# Mutating a minibinder against a putative PIN domain protein

The starting design is a 90-residue helical minibinder, and the prediction cannot place it on its target with any certainty. That target is a putative PIN domain protein from Nitrososphaerota, and the sequence used may be just one domain of it.

Target sequence: MASYYYDSYTIIEFLDKNQKYKEYFTEHRGILTALNLMEVSYSLQKHFGFRSTAEHLEPFLPYVVTFDLSDIDAAMKLRLALEKNKKLNISYVDALGYHLAKKHNVLFLTGDRHFKGLDNVEFVK

Starting binder: MSGLSKEELDRKLDEIYEGMREIVEEVGDEEIKKLLREALDYHYEKLEEITDLEEKKERAEELINTAINRAKKEDPEAGREFEKLVKEIL

In silico complex, binder last:
Amino acid sequence: MASYYYDSYTIIEFLDKNQKYKEYFTEHRGILTALNLMEVSYSLQKHFGFRSTAEHLEPFLPYVVTFDLSDIDAAMKLRLALEKNKKLNISYVDALGYHLAKKHNVLFLTGDRHFKGLDNVEFVK
Amino acid sequence: MSGLSKEELDRKLDEIYEGMREIVEEVGDEEIKKLLREALDYHYEKLEEITDLEEKKERAEELINTAINRAKKEDPEAGREFEKLVKEIL
């Protein structure tokens, strides 16, 4: 049973062997979307110089969840509300992940300080 | 890095970063130079965010090795100079 939604930052930090994140990926299970993997692939290529990332991403494929148009609408409504009420400007992918974490009854695992203090968040940095 | 104070560690890491930046500026291929500069700054910035001494020691070794390996991949001579620099400072 999954405990977390893995944001892209935490996946990158885990792959870069940051010990703070190890337990979340080895002793627990999580979910994510293909959009998180897209962001991870970009970072691995740009900042770490990988020309192919498939072998690093493949272990995450069993935990990818899908989403539909109602998820997209809910995530963007949430993003707009956070902008208005909290003056937070989070990425589209993070807004979707935060919404899906609530939908799937798991914690949003993130190192982004913008999420510190929000409900349903496991903040690690 | 065992035995270093936070001030000593920070000073050594700054020296490493500055030396690596100088080595990158000597890379002949302008596209490779740009790539190495951006990667170096990305990894060093993450290191600067760490305030806990023991965490910073552990993370610094990992980030320095990542920078060396990236340089070796893109420009082997720069990579060797990175290794030499780190060994001299640490």

All the structures and binding outcomes here come from computation, and none has been measured. Each variant adds one mutation to the running best, initially the starting design, and is compared with it.

## K46V

The binder bearing K46V is predicted to underperform the running best. In the binder's second helix, a long, positively charged lysine becomes a short, branched valine. Neither version settles into a reliable pose, so there are no contacts to explain the drop. K46 stays.

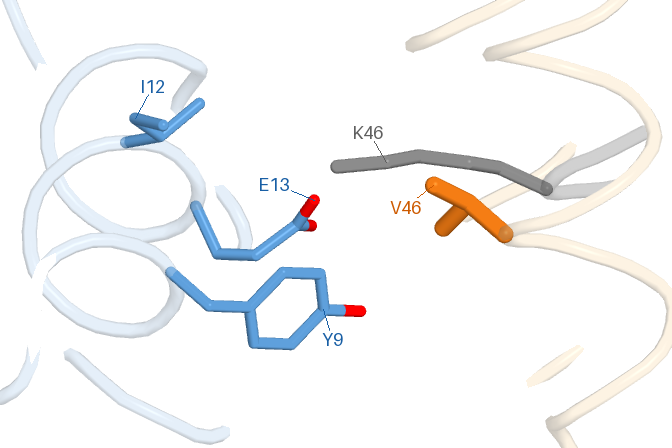
K46V near target Y9, I12 and E13, with the old side chain in gray, the new one in orange and target residues in blue. Each close-up shows one of several predicted models, with close polar atoms joined by dashes; a bond that most other predictions lack is treated as absent in the text.

## Y42H

Y42H yields a binder that is expected to grip the target less firmly than the running best. This mutation, also in helix 2, replaces tyrosine with a smaller, more polar ring. The placement is uncertain both before and after, which leaves the cause open. The binder keeps Y42.

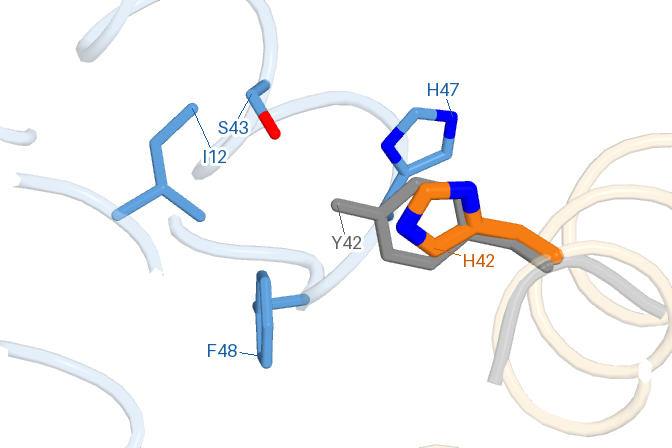
Y42H, shown with target I12, S43, H47 and F48.

## L63K

For this binder, L63K greatly helps predicted binding. With leucine at this position in helix 3, the design has no dependable pose. With lysine it has one, and the new side chain forms a salt bridge with target D16.

Leucine has nothing to offer a carboxylate, whereas lysine brings the opposite charge on a flexible arm. That pairing plausibly helps fix the binder in one orientation. The L63K variant becomes the running best.

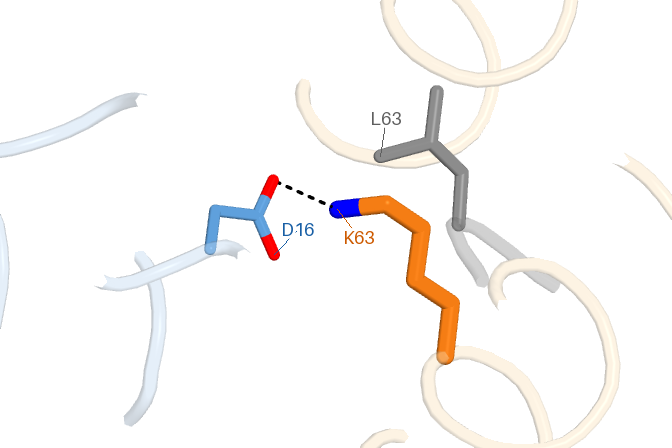
L63K and target D16.

## Y42R

The Y42R variant falls far short of the running best in the prediction. Now that the binder has a defined pose, its Y42 can be seen resting against target H47 and F48. With arginine in its place, that pose can no longer be trusted. The likely reason is that a flexible, charged side chain is a poor substitute for a broad aromatic face beside these target rings. The mutation is dropped.

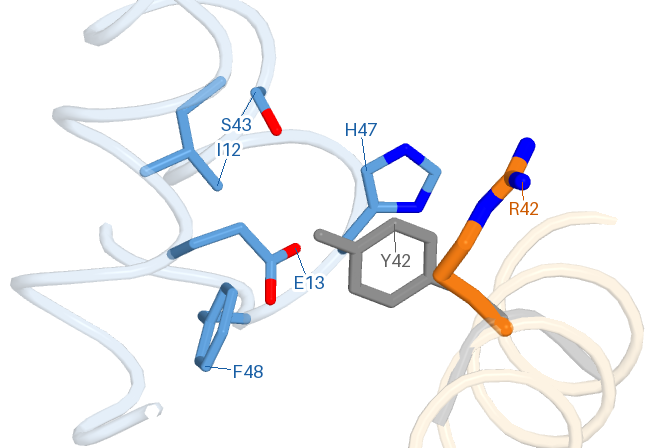
Y42R laid onto the earlier design's pose, with target I12, E13, S43, H47 and F48.

## Y42K

Y42K gives a binder whose modelled grip is much weaker than that of the running best. Again the tyrosine's contact with target H47 and F48 gives way to an uncertain placement. Lysine has no ring and is costly to shield from water, so the residue that helps at binder position 63 seems badly matched to this patch. Y42 is retained.

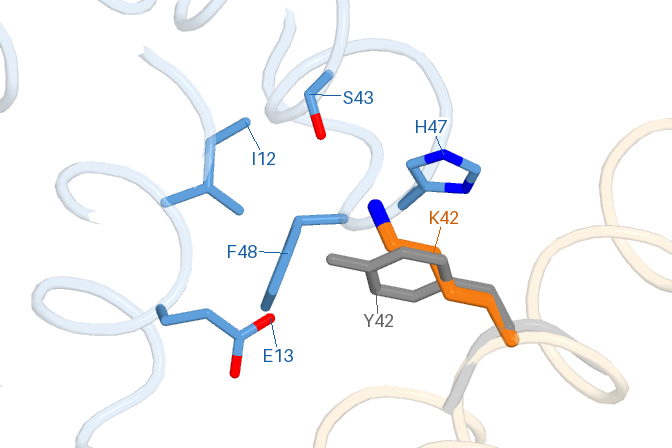
Y42K overlaid on the earlier design's pose, beside target I12, E13, S43, H47 and F48.

## R70H

R70H hinders predicted binding. In helix 3, the binder's R70 hydrogen bonds to the backbone of target K46 and lies against target G49. Histidine touches G49 and F48 but gives up the hydrogen bond, perhaps because it is too short.

Other contacts shift too. Binder K73 gains a hydrogen bond to the target's G49 backbone, and binder E74 a salt bridge with target R51. Meanwhile, binder K46 comes away from target E13, and binder E55 loses its hydrogen bond to the target's Q19 backbone. The losses apparently outweigh the gains, and the mutation is not kept.

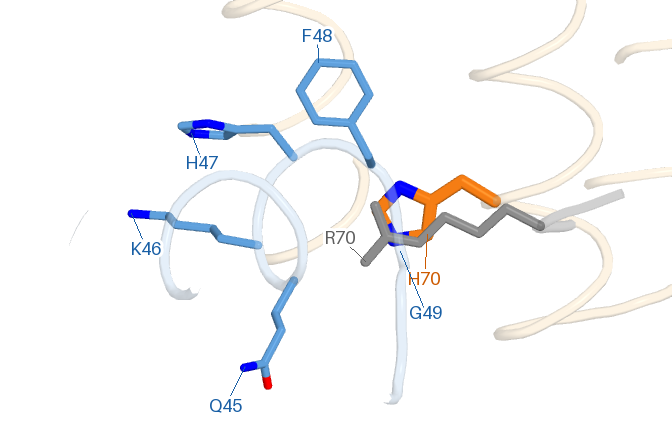
R70H with target Q45, K46, H47, F48 and G49.

## E62A

The binder bearing E62A is predicted to perform about like the running best. Its original E62, in helix 3, leans on target K17 and forms a salt bridge with it, while alanine makes no lasting contact with the target.

This particular bridge therefore seems to be worth little. That is common for flexible charged pairs, where the attraction can be offset by lost hydration and mobility. With nothing gained, E62 stays for the next variant.

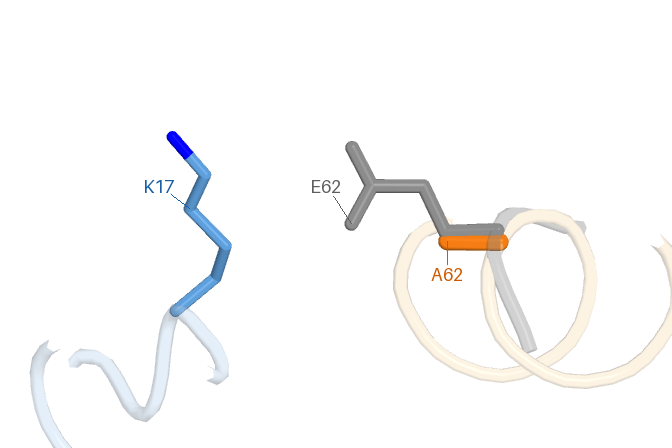
E62A and target K17.

## A39M

A39M yields a binder expected to hold the target less firmly than the running best. Alanine at this helix 2 position only grazes target H47, and the much longer methionine does no more than that. The added bulk buys no extra contact, though the contacts don't show why it hurts. A39 remains.

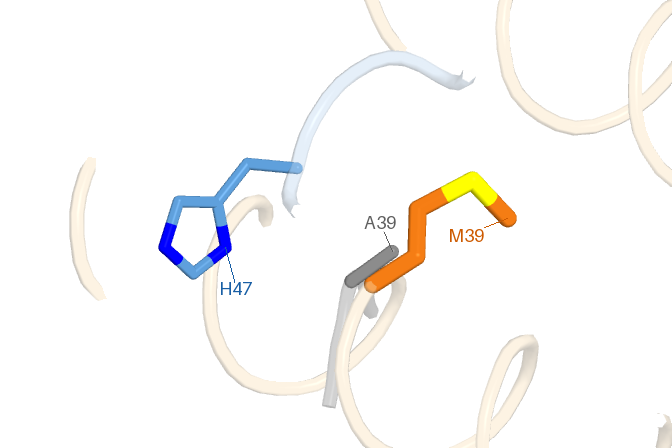
A39M next to target H47.

## K63N

For this binder, K63N severely hinders computed binding. The lysine's salt bridge with target D16 disappears, and the shorter, neutral asparagine finds no steady partner. Binder E55 also loses its hold on target Q19, and binder R59 stops lying against target K17. New salt bridges, from binder E55 to target K20 and from binder E74 to target R51, fail to compensate.

Since both leucine and asparagine do far worse than lysine, the position probably needs positive charge with enough reach, and polarity alone won't do. K63 is kept.

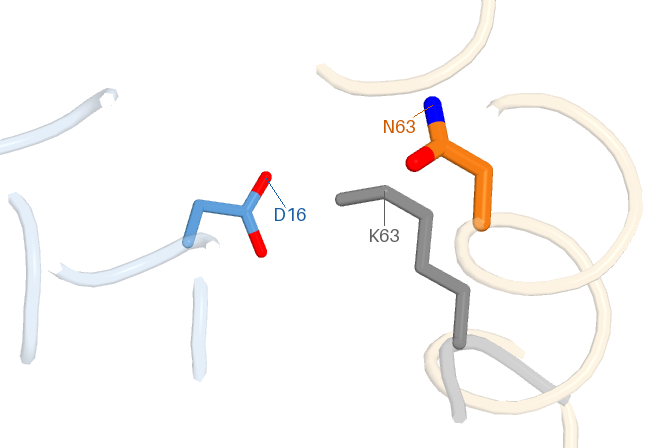
K63N and target D16.

## E55W

In the prediction, the E55W variant underperforms the running best by a wide margin. Binder E55, in helix 3, sits against target Q19 and hydrogen bonds to its backbone. With tryptophan, the binder has no reliable placement at all. A bulky ring cannot accept a hydrogen bond as a carboxylate does, and it may also crowd this polar edge of the site. The mutation is discarded.

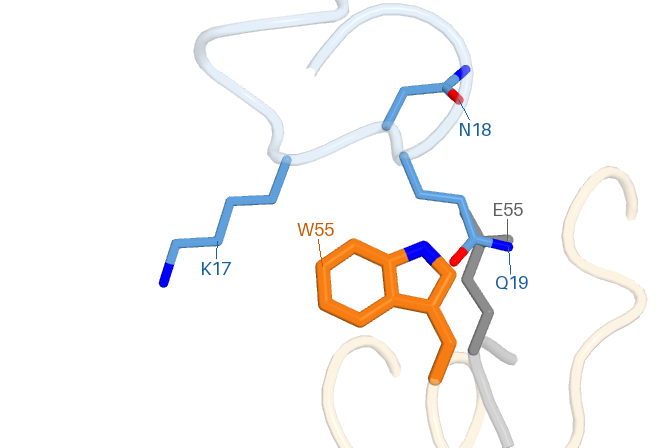
E55W with target K17, N18 and Q19.

## R59V

R59V produces a binder with a far looser predicted grip than the running best. From helix 3, binder R59 forms a salt bridge with target D16, hydrogen bonds to that residue's backbone and lies along target K17 and N18. Valine maintains none of this.

Arginine supplies charge, hydrogen bond donors and a long contact surface all at once, which probably explains the size of the loss. R59 stays.

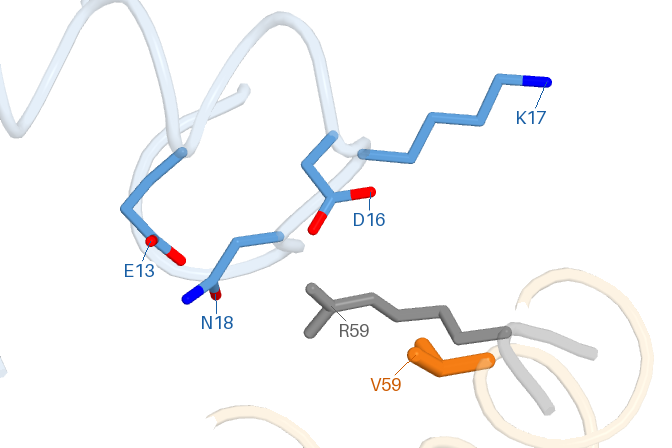
R59V with target E13, D16, K17 and N18.

## Y42M

Y42M badly hinders binding in the model. The binder's tyrosine nestles against target H47 and F48, but the methionine variant has no well-defined pose. Methionine is uncharged and hydrophobic, so the trouble with arginine and lysine is unlikely to be their charge alone. The size and flat shape of tyrosine appear to matter, and it is kept.

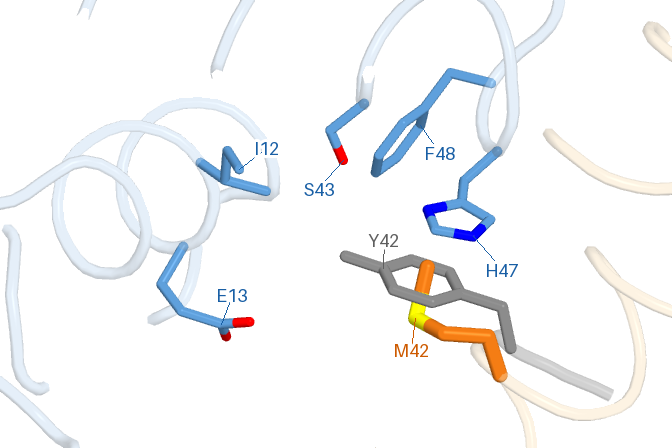
Y42M with target I12, E13, S43, H47 and F48.

## E62D

The binder bearing E62D is predicted to outperform the running best. Aspartate lies against target K17 and forms a salt bridge with it, just as glutamate does, so the contacts don't explain the gain.

One possibility is that the shorter side chain gives up less freedom in making the same bridge. That would fit with glutamate being no better than alanine here. E62D joins L63K in the running best.

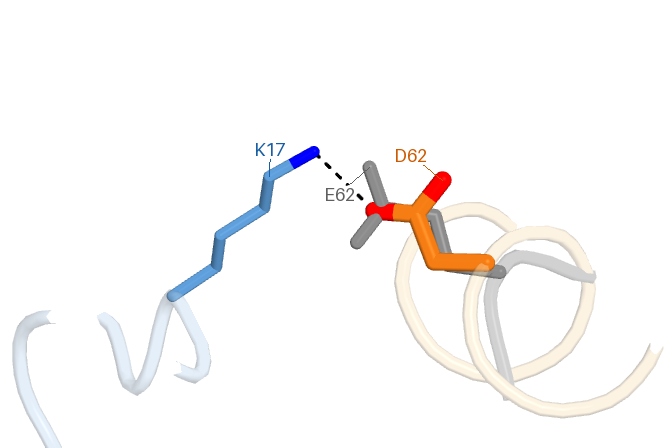
E62D and target K17.

## Y42Q

Y42Q yields a binder expected to grip much less firmly than the running best. In the current design, binder Y42 rests on target H47, and with glutamine the pose becomes uncertain. A neutral amide thus fails as well. Together with the histidine, arginine, lysine and methionine variants, this suggests that the spot suits a large aromatic ring. Y42 stays.

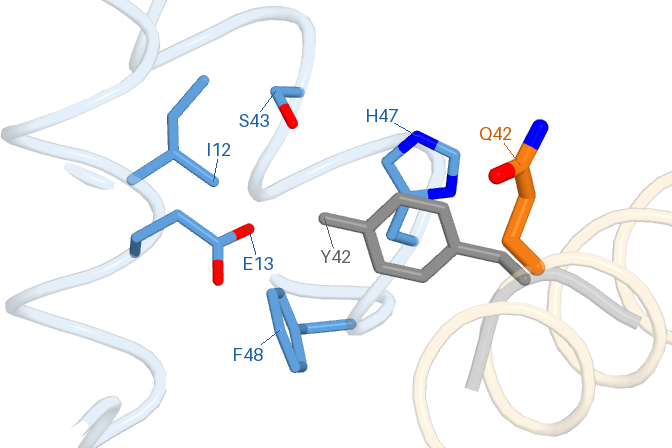
Y42Q among target I12, E13, S43, H47 and F48.

## A39S

For this binder, A39S is roughly binding-neutral in the prediction. Where alanine only brushes target H47, serine hydrogen bonds to its backbone. Binder R70 also picks up a hydrogen bond to the backbone of target Q45.

These bonds may simply replace ones made with water, for little net benefit. Serine is tolerated where methionine is not, hinting that this position prefers something small. The running best keeps A39.

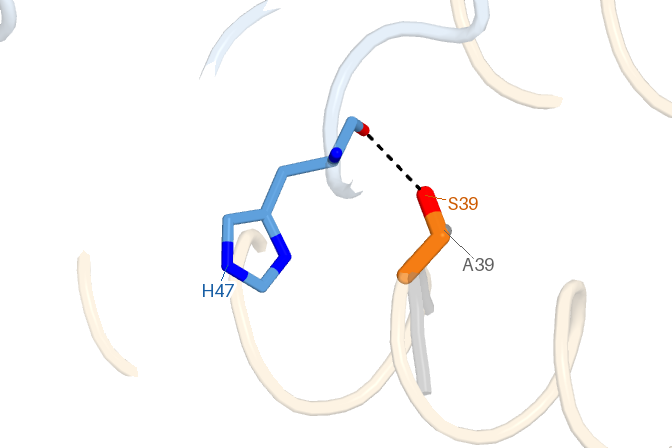
A39S beside target H47.

## R70Y

The R70Y variant is predicted to do better than the running best. In this design, binder R70 hydrogen bonds to the backbone of target K46 and contacts target F48 and G49. Tyrosine preserves that bond and spreads across target K46, H47, F48 and G49. Binder A39 also settles against target H47, and binder K73 gains a hydrogen bond to the target's G49 backbone.

Tyrosine seems to combine a broad ring with the reach needed for the backbone bond, which histidine fails to make. R70Y is carried forward.

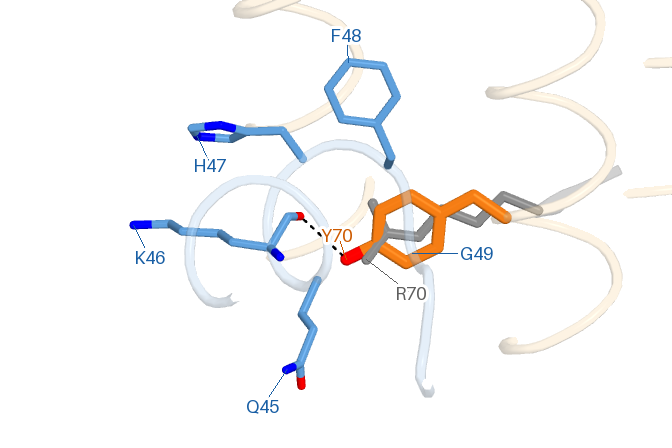
R70Y with target Q45, K46, H47, F48 and G49.

## D62E

D62E gives a binder with a weaker modelled grip than the running best. It restores the original glutamate, this time with Y70 present. Both acids touch target K17 and form a salt bridge with it, so the contacts again offer no explanation. The preference for aspartate does, however, hold with either arginine or tyrosine at binder position 70. D62 is retained.

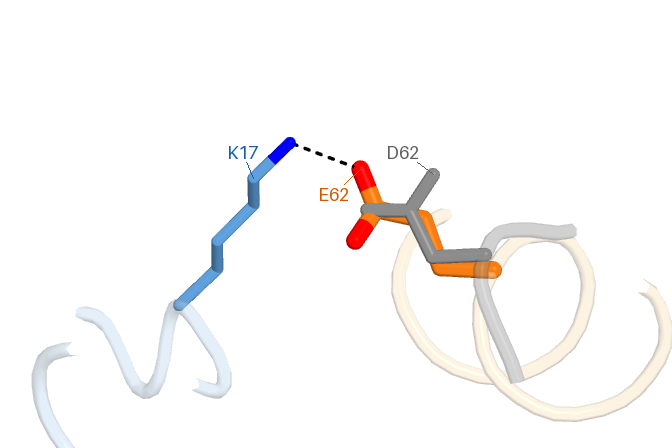
D62E and target K17.

## The resulting design

The best design overall carries L63K, E62D and R70Y. It is predicted to bind far better than the starting design, and its modelled interface, built from helices 2 and 3, is well defined.

Final binder: MSGLSKEELDRKLDEIYEGMREIVEEVGDEEIKKLLREALDYHYEKLEEITDLEEKKERAEDKINTAINYAKKEDPEAGREFEKLVKEIL

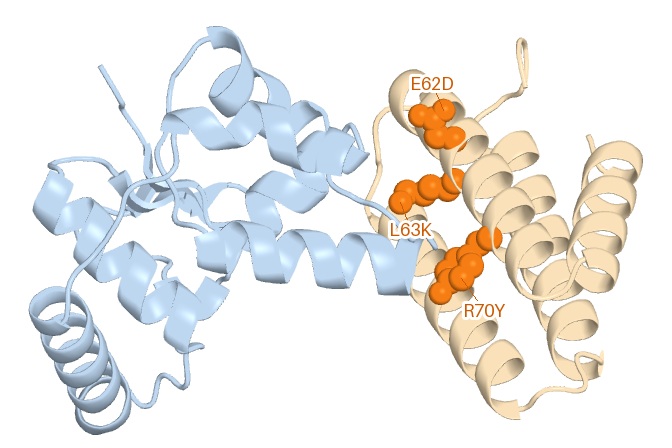
The whole final complex, with the target in pale blue, the binder in pale orange and the side chains that differ from the start as orange spheres.

## What this target wants from a binder

Around target E13 and D16, the predictions favor long, positively charged side chains. Binder K63 pairs with D16, R59 with both acids, and K46 with E13. Next to these, they favor acidic residues: aspartate rather than glutamate at binder position 62, facing target K17, and glutamate at 55 for the target's Q19 backbone.

Across target K46 to G49, the predictions favor tyrosines at binder positions 42 and 70, with a small residue at 39. Binder H43 and K73 add hydrogen bonds to the target backbone, T66 touches target F48, and E38 pairs with target K46, although no variant tests these positions.

The changes to avoid, going by the predictions, are replacing binder Y42 with a smaller ring or a flexible chain, removing the positive charge at 46, 59 or 63, putting histidine at 70, and adding bulk at 39 or 55.